Interviewer: The target is the putative 13.2 kDa HIT-like protein in the hisE 3' region: MSNKSYDGNNIFAQILRGELPCEKVHENERVLAFYDKYPDAPVHILVVPKSQYTSYDDFILKASAEEIVNFFKTVREITHKYNGYRLVTNYGENGEQVIPHFHVNILGGKRLGKHVSL

The starting binder is a nanobody, numbered sequentially along its chain: QVQLVESVGGLVQPGDSLRLSCAASGPKITFVAEAWFRQVPGKEREFVSHISYGGRTEYADSVEGRFTISRDSAKRTVYLQMNTLAPEDTAAYYCAARYYSSSARIKLGNVDSWGQGTLVTVSS

In silico complex, binder last:
């Protein structure tokens, strides 16, 4: 299937193309991680695959087993130095996904409180 | 680089309606949130409403039920429909966009682009 549903104008796509800057945390051949510009916690890192997956659902359905394993091992490469953290990925309207490029938020650096606020 | 331009506001009477628009130009960056704020002279700029990338809306308590935010993505334009206007709604209205973030939550400290502001005066 083509990438017709992928919106290449999202901020992560532009960062990945080098069109916009980021404060890089880690990078390998398939993954880029960088600090959120407006962090929600003392540690707030965004981990994104370089390939054009729109969401967690899209990533799991379309990525190879090797890419999936590499992605989460890369997350672990980043998180191993923190004393507790939360991994969050949002999907769809109810999950409040706002950037249509799959990513995982690493949140930490303090006690994080409730999972959600209703 | 992203530029936001509000429509001209106006002078209206209590109970009137007014629709503001905010058109975006410049780089084709998909916004994670678009919002309206307002400022009464001598006070802090305050949140009015936002609309997230997915279309979820939120409103300040003072305007809920009277104001509606909406978006026309094809025109890169966000609207604020203001109904049942009262003198306390008199303010400079600013549109705002957020795109450099994983979160749609928009507040004064995390806005990436602001409009120039447009004055709405509701006579007393």
């Amino acid at each position: 299937m083509s990438n017709k549903s992928y919106d290449g104008n999202n901020i992560f796509a532009q960062i990945l193309r080098g069109e916009l800057p980021c404060e890089k945390v880690h990078e390998n051949e398939r993954v880029l991680a960088f600090y959120d510009k407006y962090p929600d916690a003392p540690v707030h890192i965004l981990v994104v695959p370089k390939s054009q997956y729109t969401s967690y659902d899209d990533f799991i359905l379309k990525a190879s087993a090797e890419e999936i394993v590499n992605f989460f091992k890369t997350v672990r490469e980043i998180t191993h130095k923190y004393n507790g953290y939360r991994l969050v990925t949002n999907y769809g309207e109810n999950g409040e996904q706002v950037i249509p490029h799959f990513h995982v938020n690493i949140l930490g650096g303090k006690r994080l409180g409730k999972h959600v606020s209703l | 680089q992203v530029q936001l331009v509000e429509s001209v506001g106006g002078l209206v009477q209590p109970g009137d309606s007014l629709r503001l628009s905010c058109a975006a130009s410049g780089p084709k960056i998909t916004f994670v949130a678009e919002a309206w704020f307002r400022q009464v002279p001598g006070k802090e700029r305050e949140f009015v409403s936002h609309i997230s990338y997915g279309g979820r809306t939120e409103y300040a308590d003072s305007v809920e039920g009277r104001f509606t935010i909406s978006r026309d993505s094809a025109k890169r334009t966000v609207y604020l429909q203001m109904n049942t206007l009262a003198p306390e709604d008199t303010a400079a209205y600013y549109c705002a966009a957020r795109y450099y973030s994983s979160s749609a939550r928009i507040k004064l400290g995390n806005v990436d682009s602001w409009g120039q502001g447009t004055l709405v005066t509701v006579s007393s």

Every structure and binding outcome here comes from computation, not measurement.

What does G54I in the binder's CDR2 do?

Designer: Predicted binding stays about level. The glycine has no consistent partner, whereas isoleucine rests against target E93, and binder R56 gains a hydrogen bond to that residue's backbone. These additions bring no clear benefit, so the starting sequence remains the working design.

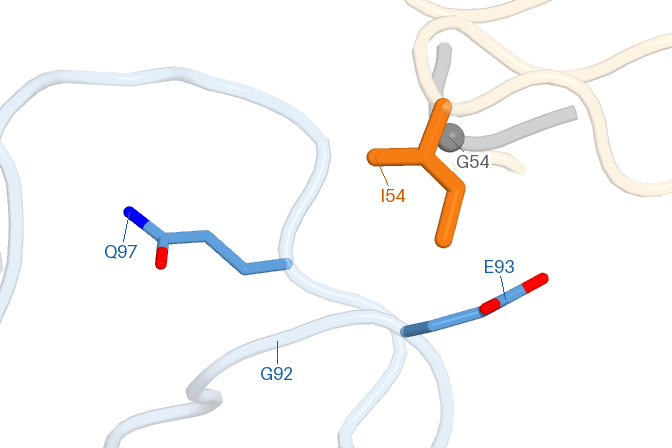
G54I near target E93 and Q97, with the old side chain gray, the new one orange and target residues blue. These views use one predicted model apiece and draw its polar contacts as dashes; the discussion ignores those that don't recur across predictions.

Interviewer: How about K28D/V32I/R56S, across CDR1 and CDR2?

Designer: It underperforms in silico, with no reliable bound arrangement. In the working design, K28's backbone hydrogen-bonds to target Q14, V32 lies against target V98 and I99, and R56 forms a salt bridge with target E96. Disturbing any of these could contribute.

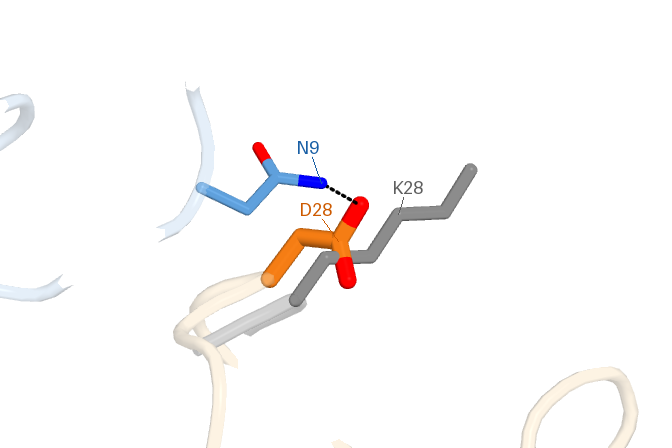
K28D beside target N9.

Interviewer: And Y53G in CDR2?

Designer: The prediction hardly moves. Tyrosine covers target V98 and P100, and glycine gives that up, so the ring appears dispensable. With nothing gained, Y53 stays.

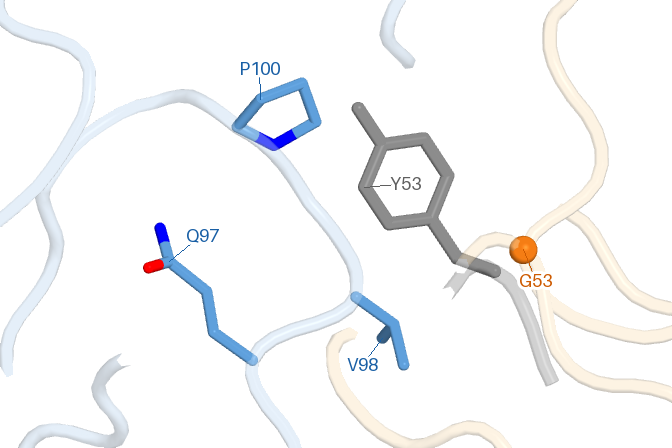
Y53G with target Q97, V98 and P100.

Interviewer: What happens with T30K in CDR1?

Designer: That swap is predicted to impair binding. Threonine hydrogen-bonds to target D7, while lysine forms a salt bridge there and lies along target D7 and N9. Both keep a backbone hydrogen bond with N9. A short hydroxyl side chain may suit this spot better than a long, flexible one, despite the matching charge.

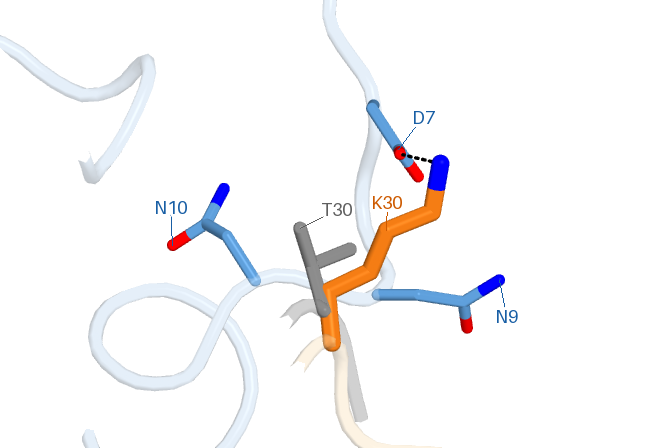
T30K near target D7, N9 and N10.

Interviewer: What about its neighbor, with I29M?

Designer: It performs comparably in silico and is not kept. Isoleucine only grazes the target in this model, whereas methionine settles against target I11, Q14 and L20. Elsewhere, binder R56 loses its salt bridge to target E96.

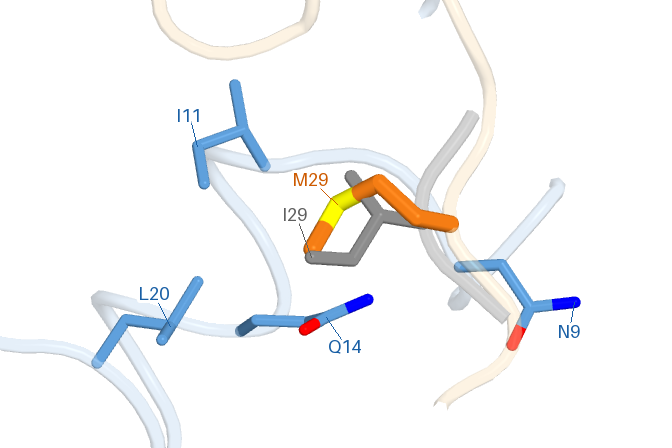
I29M among target N9, I11, Q14 and L20.

Interviewer: How does I29N/Y53I/G109W fare, with a swap in each CDR?

Designer: Predicted binding falls sharply, and no dependable complex emerges. The variant puts a polar group near target L20, replaces the ring over target V98 and P100, and adds bulk near target Y38. Since removing that ring alone is tolerated, the other swaps are plausible suspects, though none is isolated.

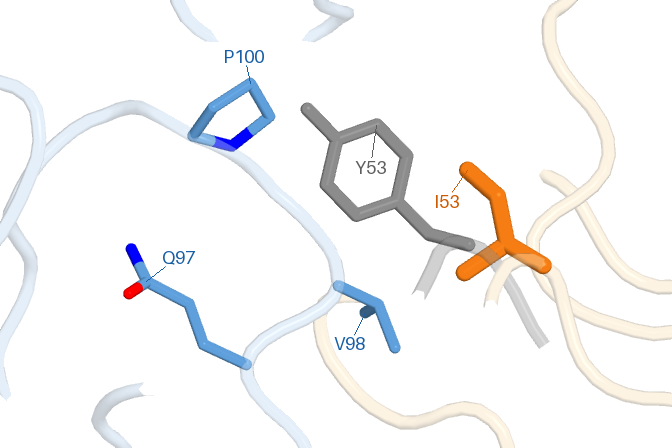
Y53I beside target Q97, V98 and P100.

Interviewer: What does S101V do in CDR3?

Designer: It underperforms the working design in silico. Serine lightly brushes target D36, Y38 and I99. Valine presses against Y38, while binder R98 and D112 lose their packing on that ring. The branched side chain may make its own contact at its neighbors' expense.

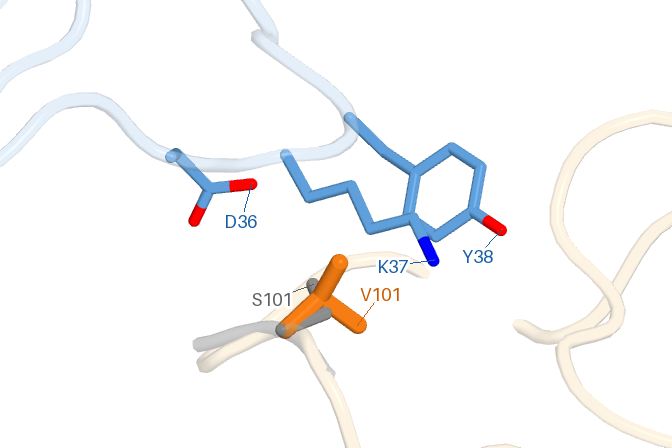
S101V with target D36, K37 and Y38.

Interviewer: And Y53I/S101R/S102L, in CDR2 and CDR3?

Designer: This combination is predicted to impair binding severely. The original S102 hydrogen-bonds to target D36 and N105, using a hydroxyl that leucine lacks, and arginine adds considerable bulk next door. Crowding is plausible, but the binder's placement is too uncertain to show it.

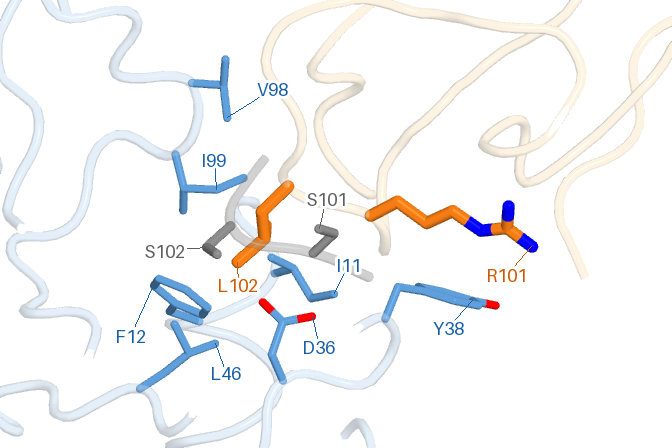
S101R and S102L amid target residues including F12, D36, Y38 and L46.

Interviewer: What comes of T30L/S101M/A104Y, in CDR1 and CDR3?

Designer: It underperforms by a wide margin in silico, without a trustworthy bound model. Leucine cannot reproduce T30's side-chain hydrogen bond to target D7. Meanwhile, S101 and A104, which skims target V98, give way to much larger residues that may not fit.

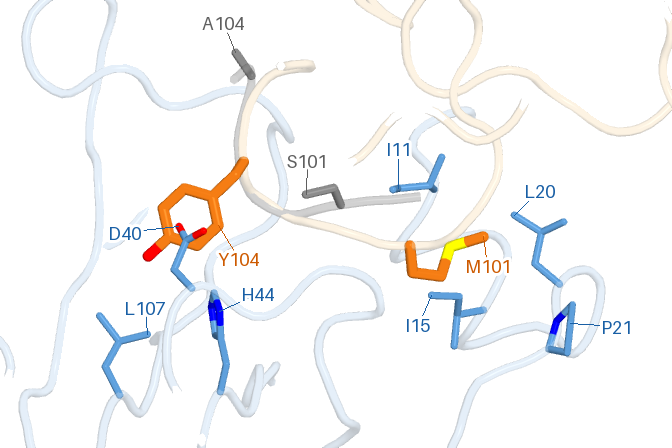
S101M and A104Y with target residues including I11, L20, D40 and H44.

Interviewer: How about Y99L/S103N/N110T, all in CDR3?

Designer: Computed binding is essentially unchanged, and so is the working design. Position 99 still just reaches target I11, and position 110 still meets target Y38. N103 adds a hydrogen bond to target D40 and binder S101 leans on Y38, but binder R56 loses its salt bridge.

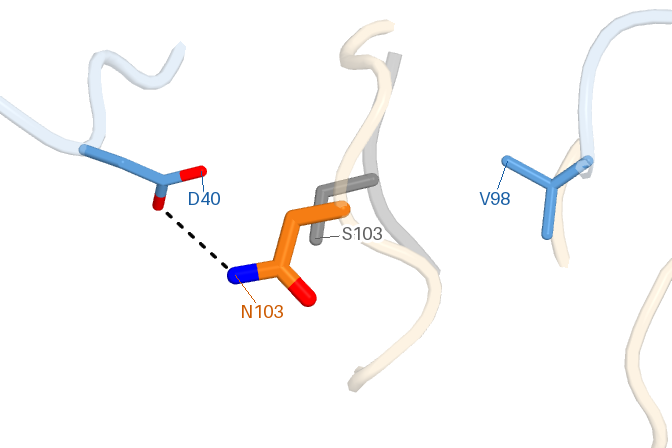
S103N near target D40 and V98.

Interviewer: And I29L/N110H/D112Q, in CDR1 and CDR3?

Designer: Binding is predicted to suffer, with no reliable geometry to inspect. The original D112 forms a salt bridge with target K37 and a hydrogen bond with target Y38. Neutral glutamine cannot preserve the charge pairing, a possible cause that cannot be separated from the other swaps.

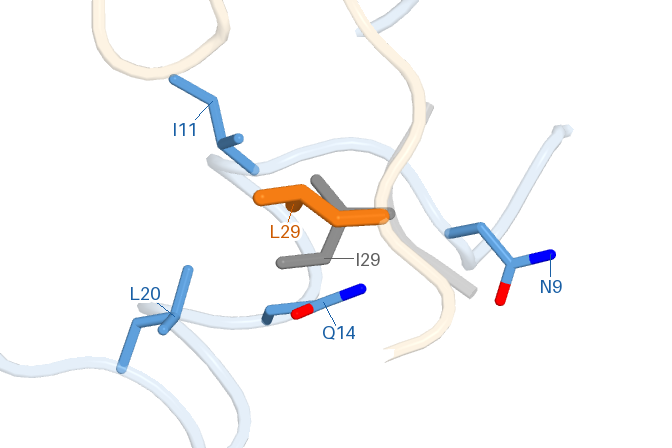
I29L among target N9, I11, Q14 and L20.

Interviewer: What happens with S101G in CDR3?

Designer: It strongly outperforms in silico and becomes the working design. Glycine itself makes only glancing contact, but binder Y100 now lies against target Y38, although R56 loses its salt bridge to target E96. Given the valine result, I infer that having no side chain gives the loop room or backbone freedom to settle.

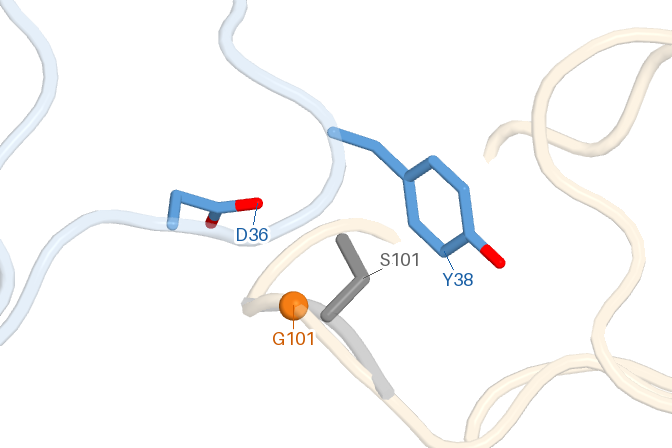
S101G beside target D36 and Y38.

Interviewer: On that background, what does I29F/Y100F/V111R do?

Designer: These CDR1 and CDR3 swaps are predicted to impair binding. Both phenylalanines pick up target L20, and position 111 remains at the fringe of target Y38. However, F100 lacks the hydroxyl for Y100's hydrogen bond to the target P21 backbone, and binder K28 loses its bond to target Q14. Those polar losses may outweigh the added packing.

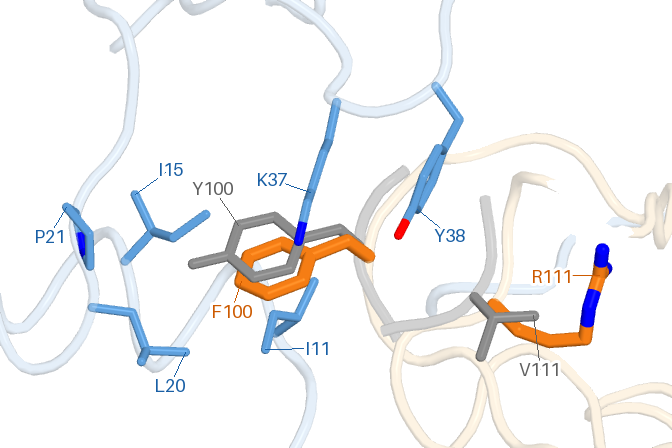
Y100F and V111R with target residues including L20, P21, K37 and Y38.

Interviewer: And I29L/S102V/N110Y, in the same loops?

Designer: This variant is predicted to improve binding, and all three swaps join the working design. L29 reaches target L20 as well as I11 and Q14. V102 gives up serine's hydrogen bond to target N105 but adds hydrophobic contact with target L46, while still touching target H103 and keeping its backbone bond to target D36. Y110 offers target Y38 an aromatic partner. Binder A104 and R105 also engage target E96, through packing and a salt bridge respectively. The credit belongs to the combination.

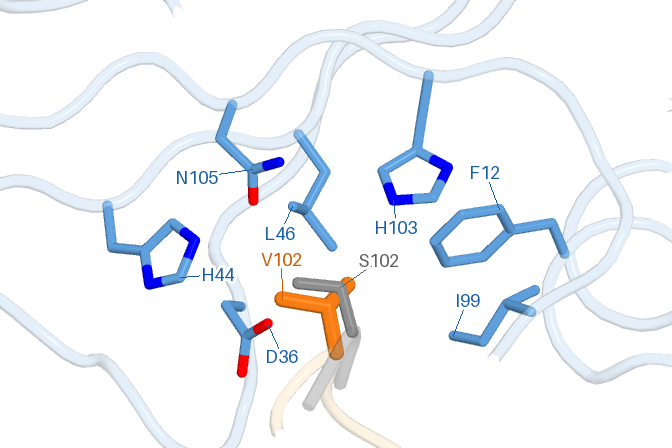
S102V surrounded by target residues including D36, L46, H103 and N105.

Interviewer: What about Y99A in CDR3?

Designer: It roughly ties in silico and is not adopted. Either side chain scarcely reaches target I11, suggesting that the ring contributes little there. Binder Y110 gains a hydrogen bond to the target P39 backbone, while L29 loses its packing with target Q14.

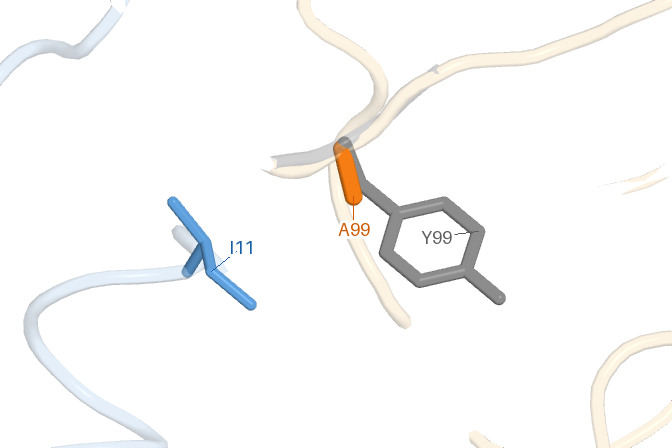
Y99A near target I11.

Interviewer: How does Y53F/G109S/Y110N fare, in CDR2 and CDR3?

Designer: It underperforms heavily in silico. F53 keeps target V98 but loses P100, S109 remains marginal to target Y38, and N110 still touches that ring. Elsewhere, binder V102 gains target F12 but loses its backbone bond to target D36, and binder R98 and A104 lose their packing on target Y38 and E96. This suggests that CDR3 shifts, though no single swap can be blamed.

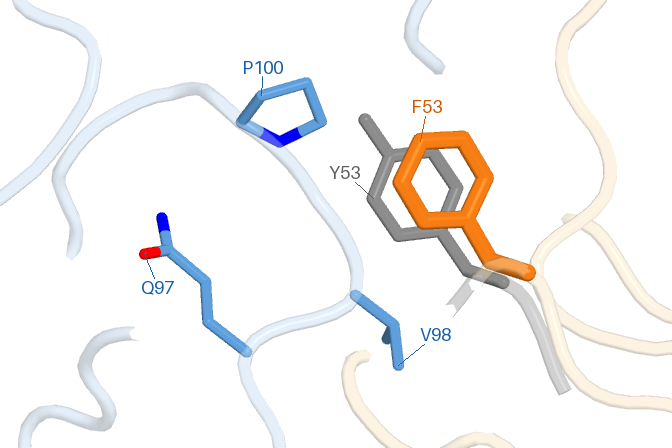
Y53F with target Q97, V98 and P100.

Interviewer: What does T30S do in CDR1?

Designer: Predicted binding holds steady, and T30 stays. Serine preserves the hydrogen bonds to target D7 and N9, and binder Y110 adds one to the target P39 backbone. Alongside the lysine result, this suggests that a small hydroxyl side chain suffices.

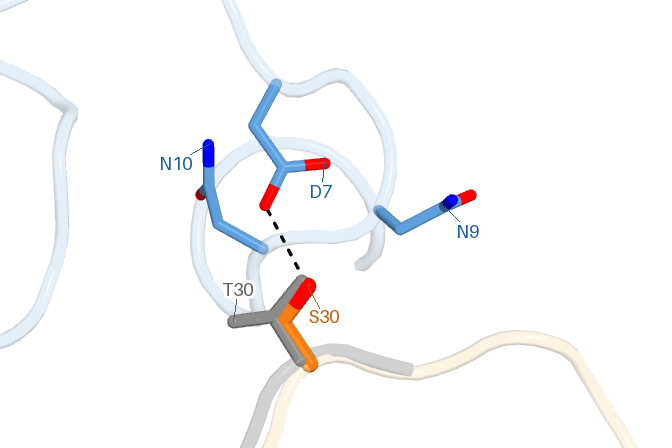
T30S beside target D7, N9 and N10.

Interviewer: And K28S in the same loop?

Designer: There is little difference in silico, so the swap is left out. Serine loses the backbone hydrogen bond to target Q14 and only brushes that region, while binder R56 gains a salt bridge with target E93. Lysine does not appear essential here.

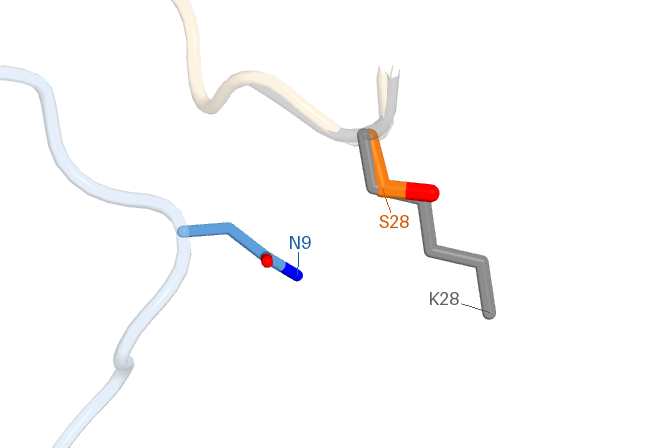
K28S near target N9.

Interviewer: Which design comes out best overall?

Designer: The one carrying I29L/S101G/S102V/N110Y. It far outperforms the starting nanobody in silico, and its interface is confidently predicted.

Its sequence is: QVQLVESVGGLVQPGDSLRLSCAASGPKLTFVAEAWFRQVPGKEREFVSHISYGGRTEYADSVEGRFTISRDSAKRTVYLQMNTLAPEDTAAYYCAARYYGVSARIKLGYVDSWGQGTLVTVSS

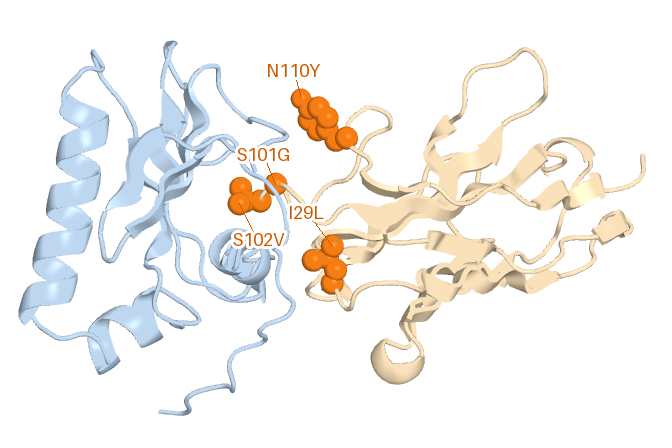
The whole final complex, with the target pale blue, the binder pale orange and side chains that differ from the start as orange spheres.

Interviewer: So what does this target want from a binder?

Designer: The predictions favor a CDR3 fitted closely around target D36, K37 and Y38. Binder R98, Y100, Y110 and D112 gather around Y38, with an acid at 112 to pair with K37 and a tyrosine at 100 to reach the target P21 backbone. Glycine at 101 is the clearest single preference. Valine at 102, tyrosine at 110 and leucine at 29 are favored as a set, supplying hydrophobic surfaces for target L46, Y38 and the I11 and L20 patch.

In CDR1, the predictions favor threonine or serine at 30, facing target D7. The best model also keeps binder V32 against target V98 and I99, and binder R105 paired with target E96, though neither is tested alone. Binder positions 28, 53, 54 and 99 each tolerate a substantial single swap.

The changes to avoid are bulk at 101 and lysine at 30, and, less certainly, removing the charge at 112 or the hydroxyl at 100, or enlarging G109. An added contact alone is no assurance of better predicted binding, especially when it disturbs the rest of the loop.